Mutations at the interface of a nanobody designed against ribosomal protein bL17

The starting design is a nanobody modelled against the strands and loops of large ribosomal subunit protein bL17 from Methylobacterium radiotolerans. All structures and binding outcomes here are computational predictions, and none has been measured.

Starting design: QVQLVESGGGLVQAGGSLRLSCAASGSERGILITGWYRQAPGKQRELVAAILDSGGTHYGDFVKGRFTISRGNAKNTVYLQMNSLSVEDTAVYYCAAAEPRSEDDASQYWGQGTQVTVSS

Target: MRHAYRGRRFNRTAEHRKAMFANMSAALIKHEQIITTLPKAKDLRPVVEKLITLGRIDSVHTRRLAMAQLRDADMVKKLFTVLGPRYKGRPGGYCRIMKAGFRQGDNAPLAVIEFVDRDVDARGKDSGPSQVADAA

Modelled complex:
């Protein structure tokens, strides 16, 4: 089927983008602060803010919607048990972006995206490589 | 007026390893991001790795698991462990830091660079 073949090609591109945002959203929910490029941070912010809005109202429907986006059951649990309640009284603006700058060559500038009023103890605990270099 | 001092560069044989260090001083607001960039002759600088004060990391695509960025016990020192080096990794490696200036912006600082040369 020619249309099915084209659909598979578009789905592959869309699936890569969906997977990227699912991974970045899960990382942001887990660590509450992540580093990425400025364009990715700007694209991620509305995605994660929609997730926080879902998390404020815990239901079977909202959990299913969040699971479809995050593809990570543990982070869906954190979204509804921790983040949703934390932001229930806030009318929006759950994330902020800080520009780090480092504009060099073809590289997009780096940025930090984080939750407003984030849990600083969540940061970095299980992201990135182990602390082997700290032993030196 | 953040100052960044790189060390650990030098000559290394292909397949070998090297660890770069970047020591920061003079920050009044704290450093949000420390990173490593490299510049080979005739090329533009490219991102190697970056680390948040919170420990989150970000790597350039060419790294492919060969390099690891980390923060030392002293917190003002950041390391780049480089393994499986090839002649294509020959470059001047620069430490860079971002110090928050306002809610959504940061001042950038650069070190003088340290030469890494990989011989075949």
């Amino acid at each position: 089927m020619r249309h099915a073949y084209r659909g598979r090609r578009f789905n592959r591109t869309a699936e890569h983008r969906k997977a990227m945002f699912a991974n970045m959203s899960a990382a942001l929910i887990k660590h509450e602060q992540i580093i990425t490029t400025l364009p990715k941070a700007k694209d991620l912010r509305p995605v994660v803010e929609k997730l926080i809005t879902l998390g404020r109202i815990d239901s079977v429907h909202t959990r299913r919607l969040a699971m479809a986006q995050l593809r990570d059951a543990d982070m869906v649990k954190k979204l509804f048990t921790v983040l949703g309640p934390r932001y229930k009284g806030r009318p929006g603006g759950y994330c902020r972006i800080m520009k780090a700058g480092f504009r060099q060559g073809d590289n997009a500038p780096l940025a930090v995206i984080e939750f407003v009023d984030r849990d600083v103890d969540a940061r970095g605990k299980d992201s990135g490589p182990s602390q082997v270099a700290d032993a030196a | 007026q953040v100052q960044l001092v790189e060390s650990g560069g030098g000559l290394v044989q292909a397949g070998g390893s090297l660890r770069l260090s970047c020591a920061a001083s003079g920050s009044e607001r704290g450093i949000l991001i420390t990173g490593w960039y490299r510049q080979a002759p005739g090329k533009q600088r490219e991102l190697v790795a970056a680390i948040l004060d919170s420990g989150g990391t970000h790597y350039g695509d060419f790294v492919k698991g060969r390099f690891t960025i980390s923060r030392g016990n002293a917190k003002n020192t950041v390391y780049l462990q480089m393994n499986s080096l090839s002649v294509e990794d020959t470059a001047v490696y620069y430490c860079a830091a971002a110090e928050p200036r306002s809610e959504d912006d940061a001042s950038q600082y650069w070190g003088q660079g340290t030469q890494v040369t990989v011989s075949s």

Numbering is sequential along each chain. In CDR1, binder L32 and I33 cover a hydrophobic patch formed by target I35, M98, A100, F102 and V112. CDR2 lies along target Q33 to I35. Binder Y37, A96, A98 and Q108 surround target F102, while binder D104 makes a backbone hydrogen bond with target K99. Each step mutates the best design so far, called the template.

Step 1. D53Q changes a CDR2 residue grazing target Q33, and Q108T a CDR3 residue resting on target F102. Predicted binding is essentially unchanged, and the template stays. The binder shifts, with Q53 making no stable contact and T108 just reaching target G101. New hydrogen bonds elsewhere may offset the lost packing.

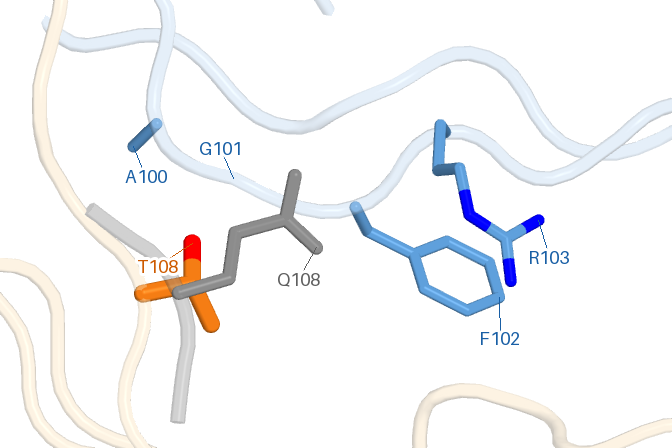
Q108T beside target A100 to R103, with the old side chain gray, the new one orange and target residues blue. Dashes in these pictures mark polar contacts in a single prediction; the description keeps to bonds found in a majority of the models.

Step 2. In CDR3, A98L and Q108T alter residues against target F102, while D104G and D105T alter neighbours of target K99. The combination is predicted to impair binding severely. No reliable pose emerges, so the cause cannot be assigned.

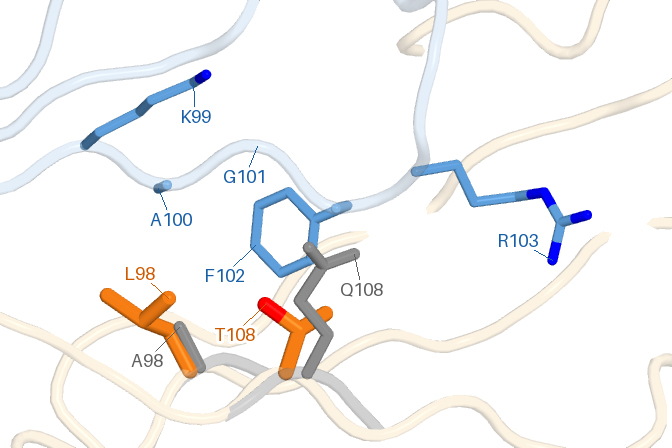
Q108T and A98L with target K99 to R103.

Step 3. H58A removes a CDR2 ring lying on target I35, and Q108T again shortens a partner of target F102. Together they are predicted to impair binding. Binder A58 still meets target I35, and T108 hydrogen-bonds to the target backbone at A100 and G101. Binder I33 leaves target I35, so thinner coverage there may be responsible.

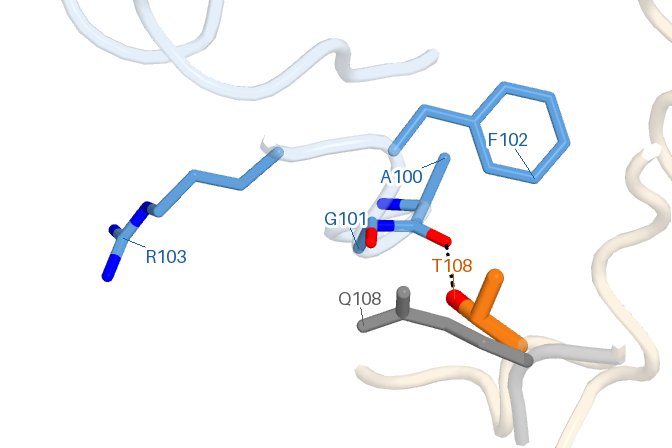
Q108T near target A100, G101 and F102.

Step 4. L52V, G56Y and H58L change CDR2 residues around target I35, alongside Q108T at target F102. This set is predicted to improve binding greatly and becomes the template. Binder Y56 covers target H31, I34 and I35, binder D53 gains a salt bridge to target R118, and T108 bonds to the target G101 backbone. Tyrosine plausibly buries surface that glycine leaves open, although its contribution is not isolated.

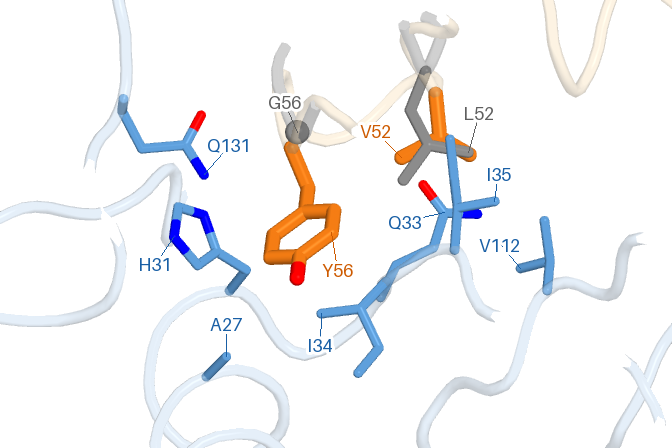
L52V and G56Y with target H31, Q33, I34, I35 and V112.

Step 5. A50F enlarges a CDR2 residue that only brushes target I35. The prediction is a large impairment of binding, with no dependable pose. The ring may not fit its surroundings in this template.

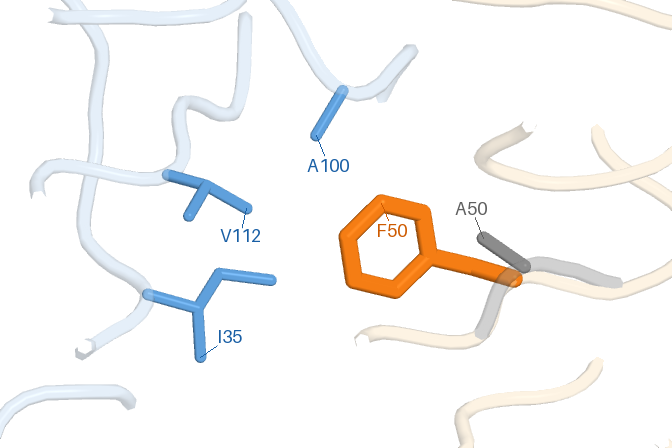
A50F near target I35, A100 and V112, with the old binder superposed on the new pose.

Step 6. D53Q neutralises the aspartate paired with target R118. Modelled binding stays level, and the mutation is not kept. In a shifted pose, glutamine hydrogen-bonds to the same arginine, suggesting that the charge is dispensable.

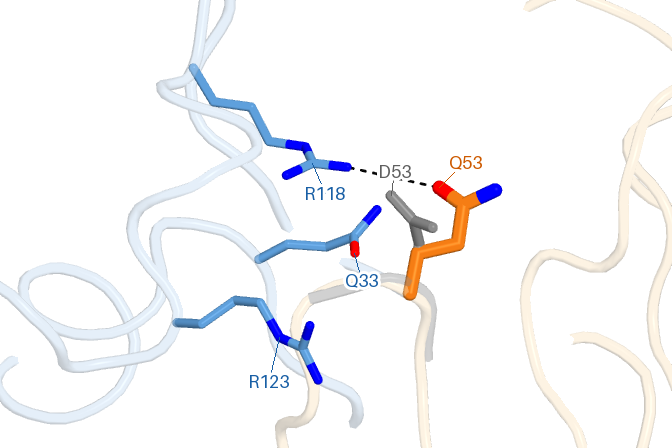
D53Q with target Q33, R118 and R123.

Step 7. A50F, beside target I35, is combined with D53Q, at the salt bridge to target R118. The pair is predicted to impair binding sharply. The binder cannot be placed reliably, and the two preceding steps point to phenylalanine as the likelier cause.

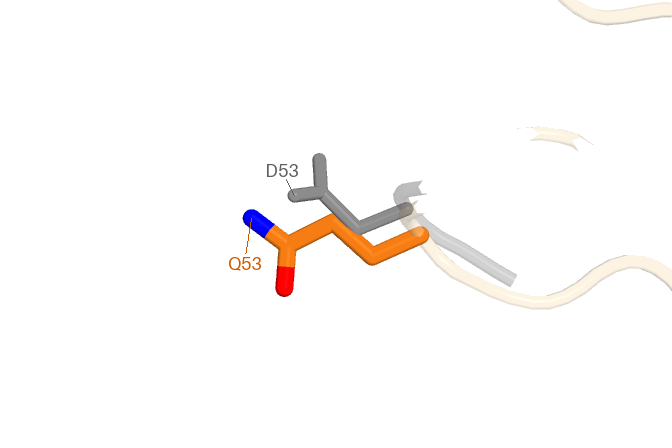
D53Q, with the old binder superposed on the new pose and no target residue near enough to draw.

Step 8. I51F replaces a CDR2 residue in marginal contact with target I35. Little change in binding is predicted, and the template stands. The ring finds no lasting target partner, which may explain why its bulk adds nothing.

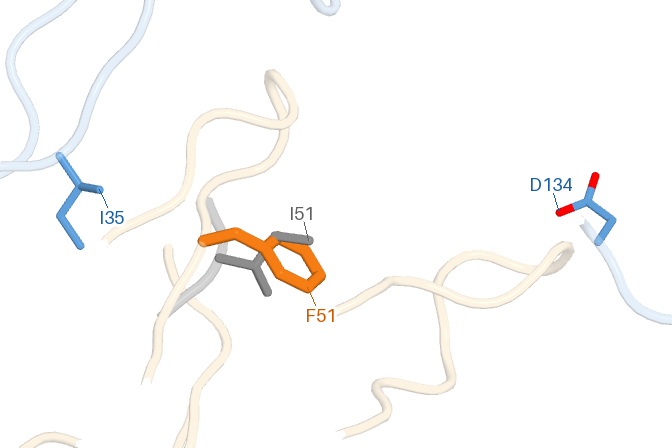
I51F with target I35 and D134.

Step 9. A96W introduces a large ring where a CDR3 alanine meets target F102. Binding is expected to remain about the same, so alanine stays. Tryptophan reaches target A100 and L110, but the pose moves and binder Y37 leaves target F102, apparently trading one contact for another.

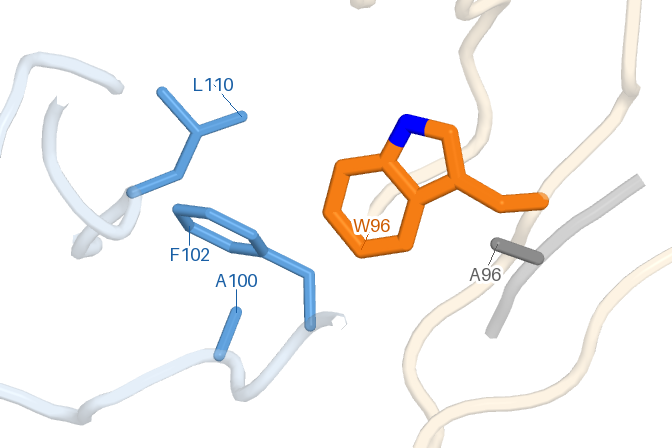
A96W among target A100, F102 and L110.

Step 10. S54L replaces a CDR2 serine hydrogen-bonded to target Q33, and S102I a CDR3 serine skimming target M98. These mutations are predicted to impair binding greatly. Binder L54 contacts target Q33, V120 and R123, while I102 has no steady partner. The pose shifts, and the loss of the serine's hydroxyl bond and the salt bridge to target R118 may contribute.

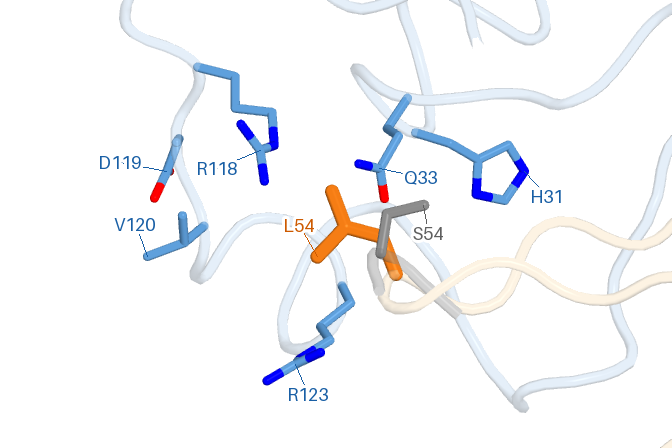
S54L with target Q33, R118, V120 and R123.

Step 11. E103Y and D105V remove CDR3 charges at the fringe of target R96, M98 and K99. Predicted binding holds steady, and neither is retained. Both new side chains touch the target only lightly, probably burying too little surface to matter.

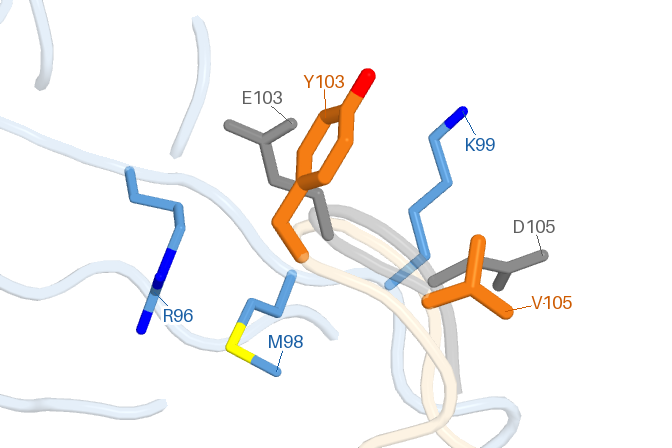
E103Y and D105V beside target R96, M98 and K99.

Step 12. S54D puts a charge on the residue bonded to target Q33, and D104Y enlarges a backbone partner of target K99. A severe impairment of binding is predicted. No credible pose remains; aspartate's inability to donate the serine's side-chain hydrogen bond is one possible cause.

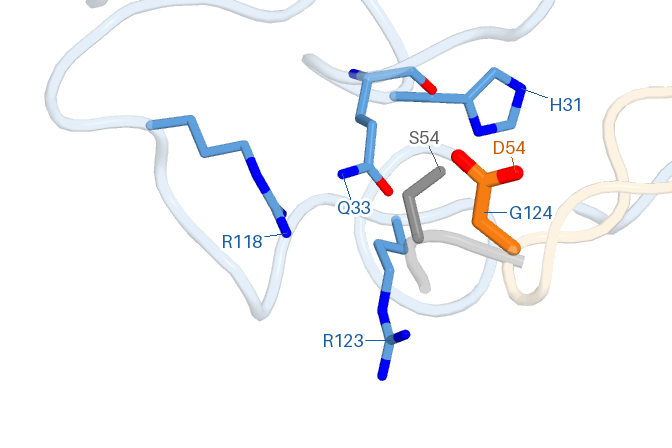
S54D near target H31, Q33, R118 and R123.

Step 13. I33M and V52T alter residues that both contact target V112, Y59V one without a stable partner, and D104F one bonded to target K99. Collectively they are predicted to impair binding heavily. Binder M33 meets target I35, T52 hydrogen-bonds to target Q33, and F104 keeps its backbone bond. Binder Y37 and T108 lose target F102, a plausible source of the damage.

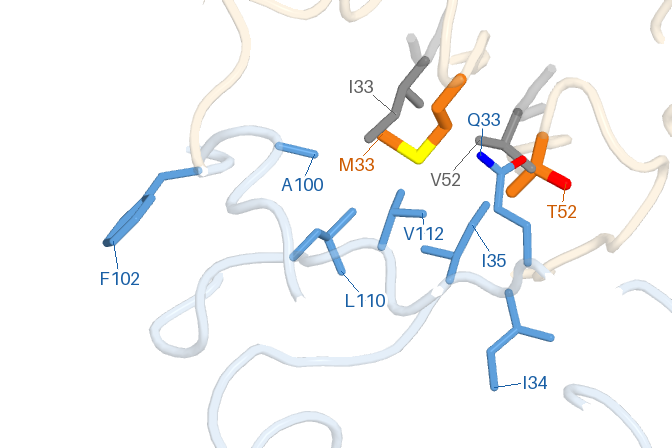
V52T and I33M with target Q33, I35, F102 and V112.

Step 14. S54D, at target Q33, accompanies A96L and A98F beside target F102, and A106F at target M98 and K99. Predicted binding is greatly impaired, and the pose is undetermined. Crowding from the enlarged CDR3 residues or loss of the serine could each be responsible.

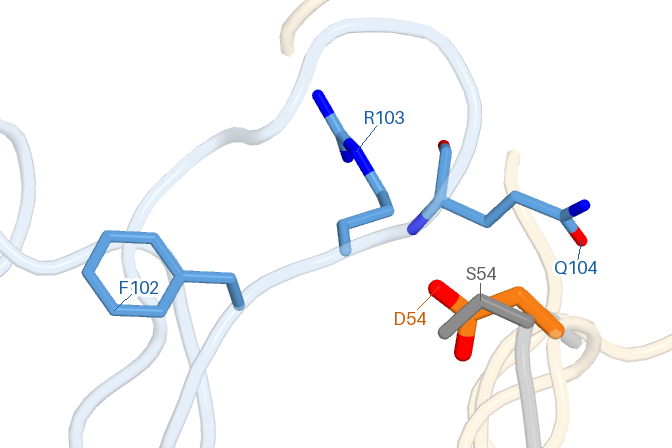
S54D with target F102, R103 and Q104, the old binder superposed on the new pose.

Step 15. T34M changes a CDR1 residue with no stable target contact, while A50F again enlarges the alanine near target I35. The pair is predicted to improve binding slightly and is carried forward. Binder F50 now nestles against target I35, F102 and L110. Binder M34 has no steady target contact, yet is the only difference from step 5, so it may help accommodate the ring from within the nanobody.

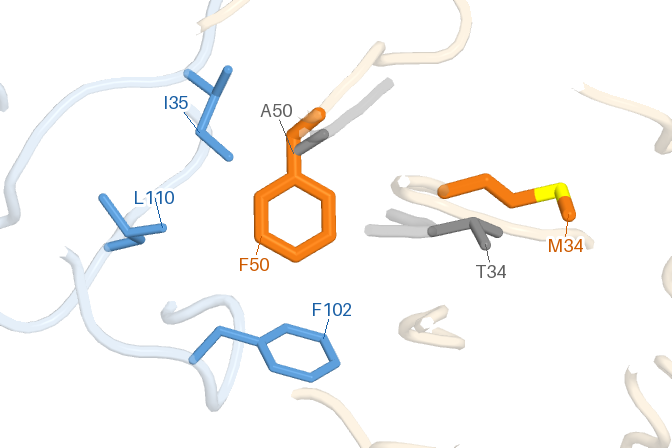
A50F and T34M with target I35, F102 and L110.

Step 16. In CDR3, A97Y replaces an alanine grazing target F102, and A106E one that rests on target A100 and bonds to target K99. They are predicted to impair binding strongly. Binder Y97 remains peripheral and E106 moves to target G101. The displaced pose pulls binder L32 and Y37 from their hydrophobic partners, which probably accounts for the decline.

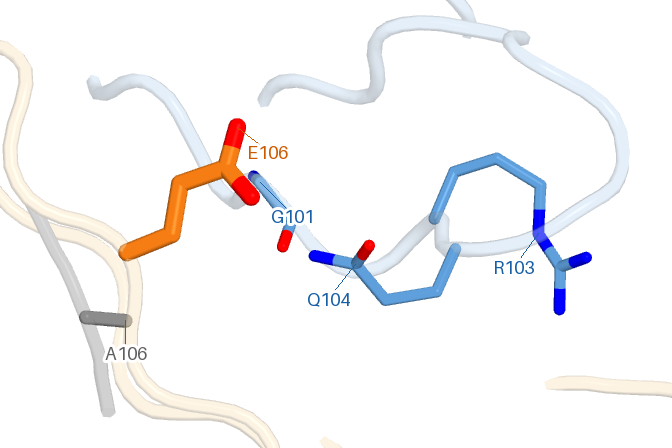
A106E near target G101, R103 and Q104, with the old binder superposed on the new pose.

Step 17. L32R replaces the CDR1 leucine covering target M98 and V112. This single mutation is predicted to impair binding severely. No trustworthy pose is found, consistent with the cost of burying a charge against nonpolar side chains.

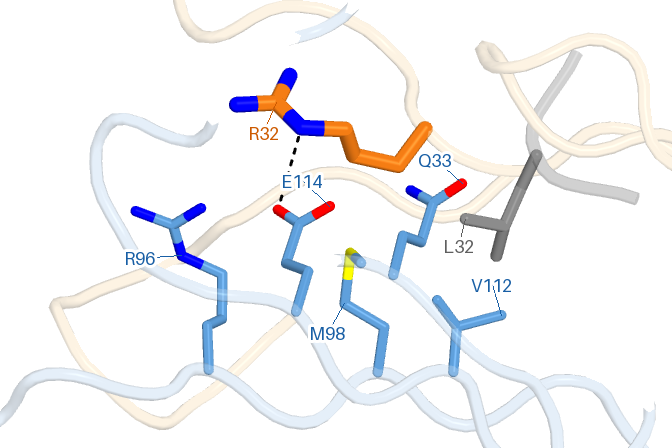
L32R with target R96, M98, V112 and E114.

Step 18. E103W enlarges a CDR3 glutamate loosely touching target I97 and M98. It is predicted to impair binding. Tryptophan lies against target R96 and V116, but binder I33 loses target F102 and binder Y56 loses target H31. The peripheral gain seems to cost more useful packing.

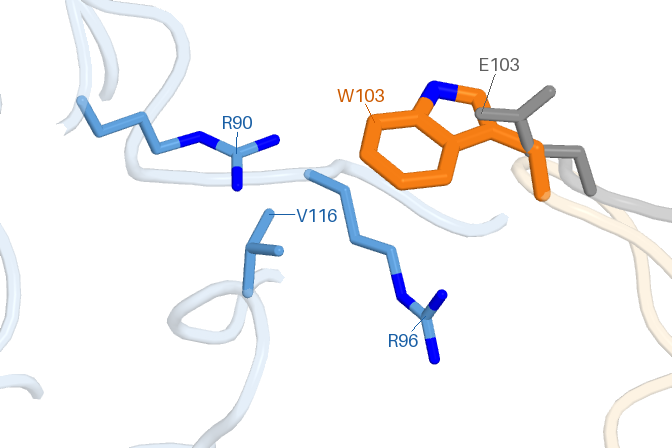
E103W beside target R90, R96 and V116.

Step 19. D53Q again replaces the aspartate that pairs with target R118 and, in this template, bonds through its backbone to target Q33. It is predicted to improve binding slightly and is kept. The backbone bond survives, the salt bridge disappears, and binder L47 gains target Q104. These contacts do not clearly explain the difference from step 6.

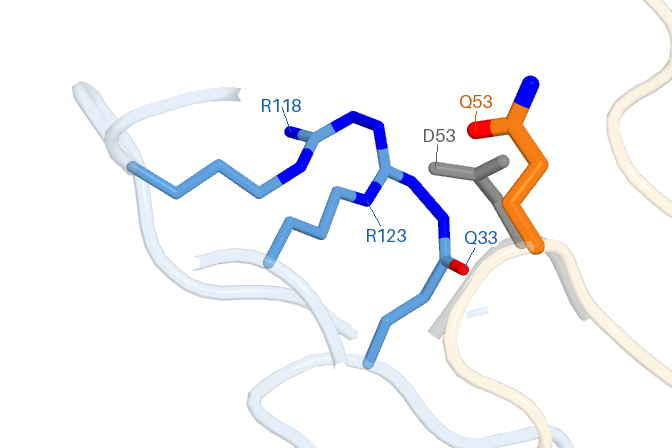
D53Q beside target Q33, R118 and R123.

The best design carries T34M, A50F, L52V, D53Q, G56Y, H58L and Q108T. Its interface is confidently modelled, and its predicted binding is far better than that of the starting design.

Final design: QVQLVESGGGLVQAGGSLRLSCAASGSERGILIMGWYRQAPGKQRELVAFIVQSGYTLYGDFVKGRFTISRGNAKNTVYLQMNSLSVEDTAVYYCAAAEPRSEDDASTYWGQGTQVTVSS

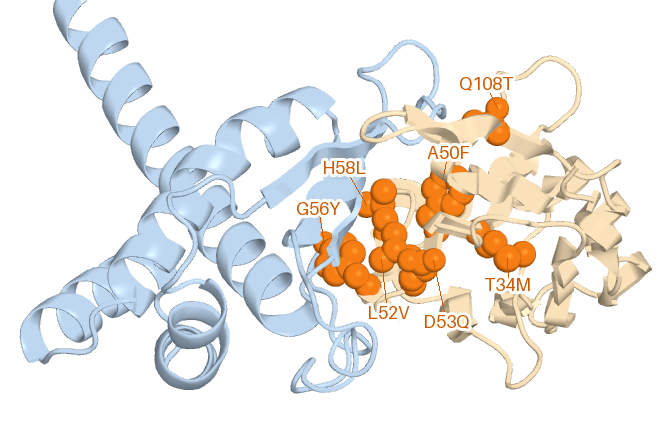
The final complex, with the target pale blue, the binder pale orange and side chains that differ from the start as orange spheres.

The predictions favor a binder that covers target I35 and F102 with nonpolar surface. Binder I33 and F50 span both, although the ring at 50 is accepted only alongside M34. Aliphatic V52 and L58 flank target I35, and aromatic Y56 extends the coverage to target A27 and H31. Around target F102, the favored binder combines aromatic Y37 and W110 with small A96, A98 and T108, while hydrophobic L32 covers target M98 and V112.

The favored polar contacts are a serine at binder position 54, bonded to target Q33, and backbone bonds from binder D104 and A106 to target K99. Binder position 53 needs no charge. The predictions disfavor arginine at binder position 32 and tryptophan at 103. They also argue against replacing binder S54 or enlarging binder A97, A98 or A106, though that evidence comes only from combined mutations.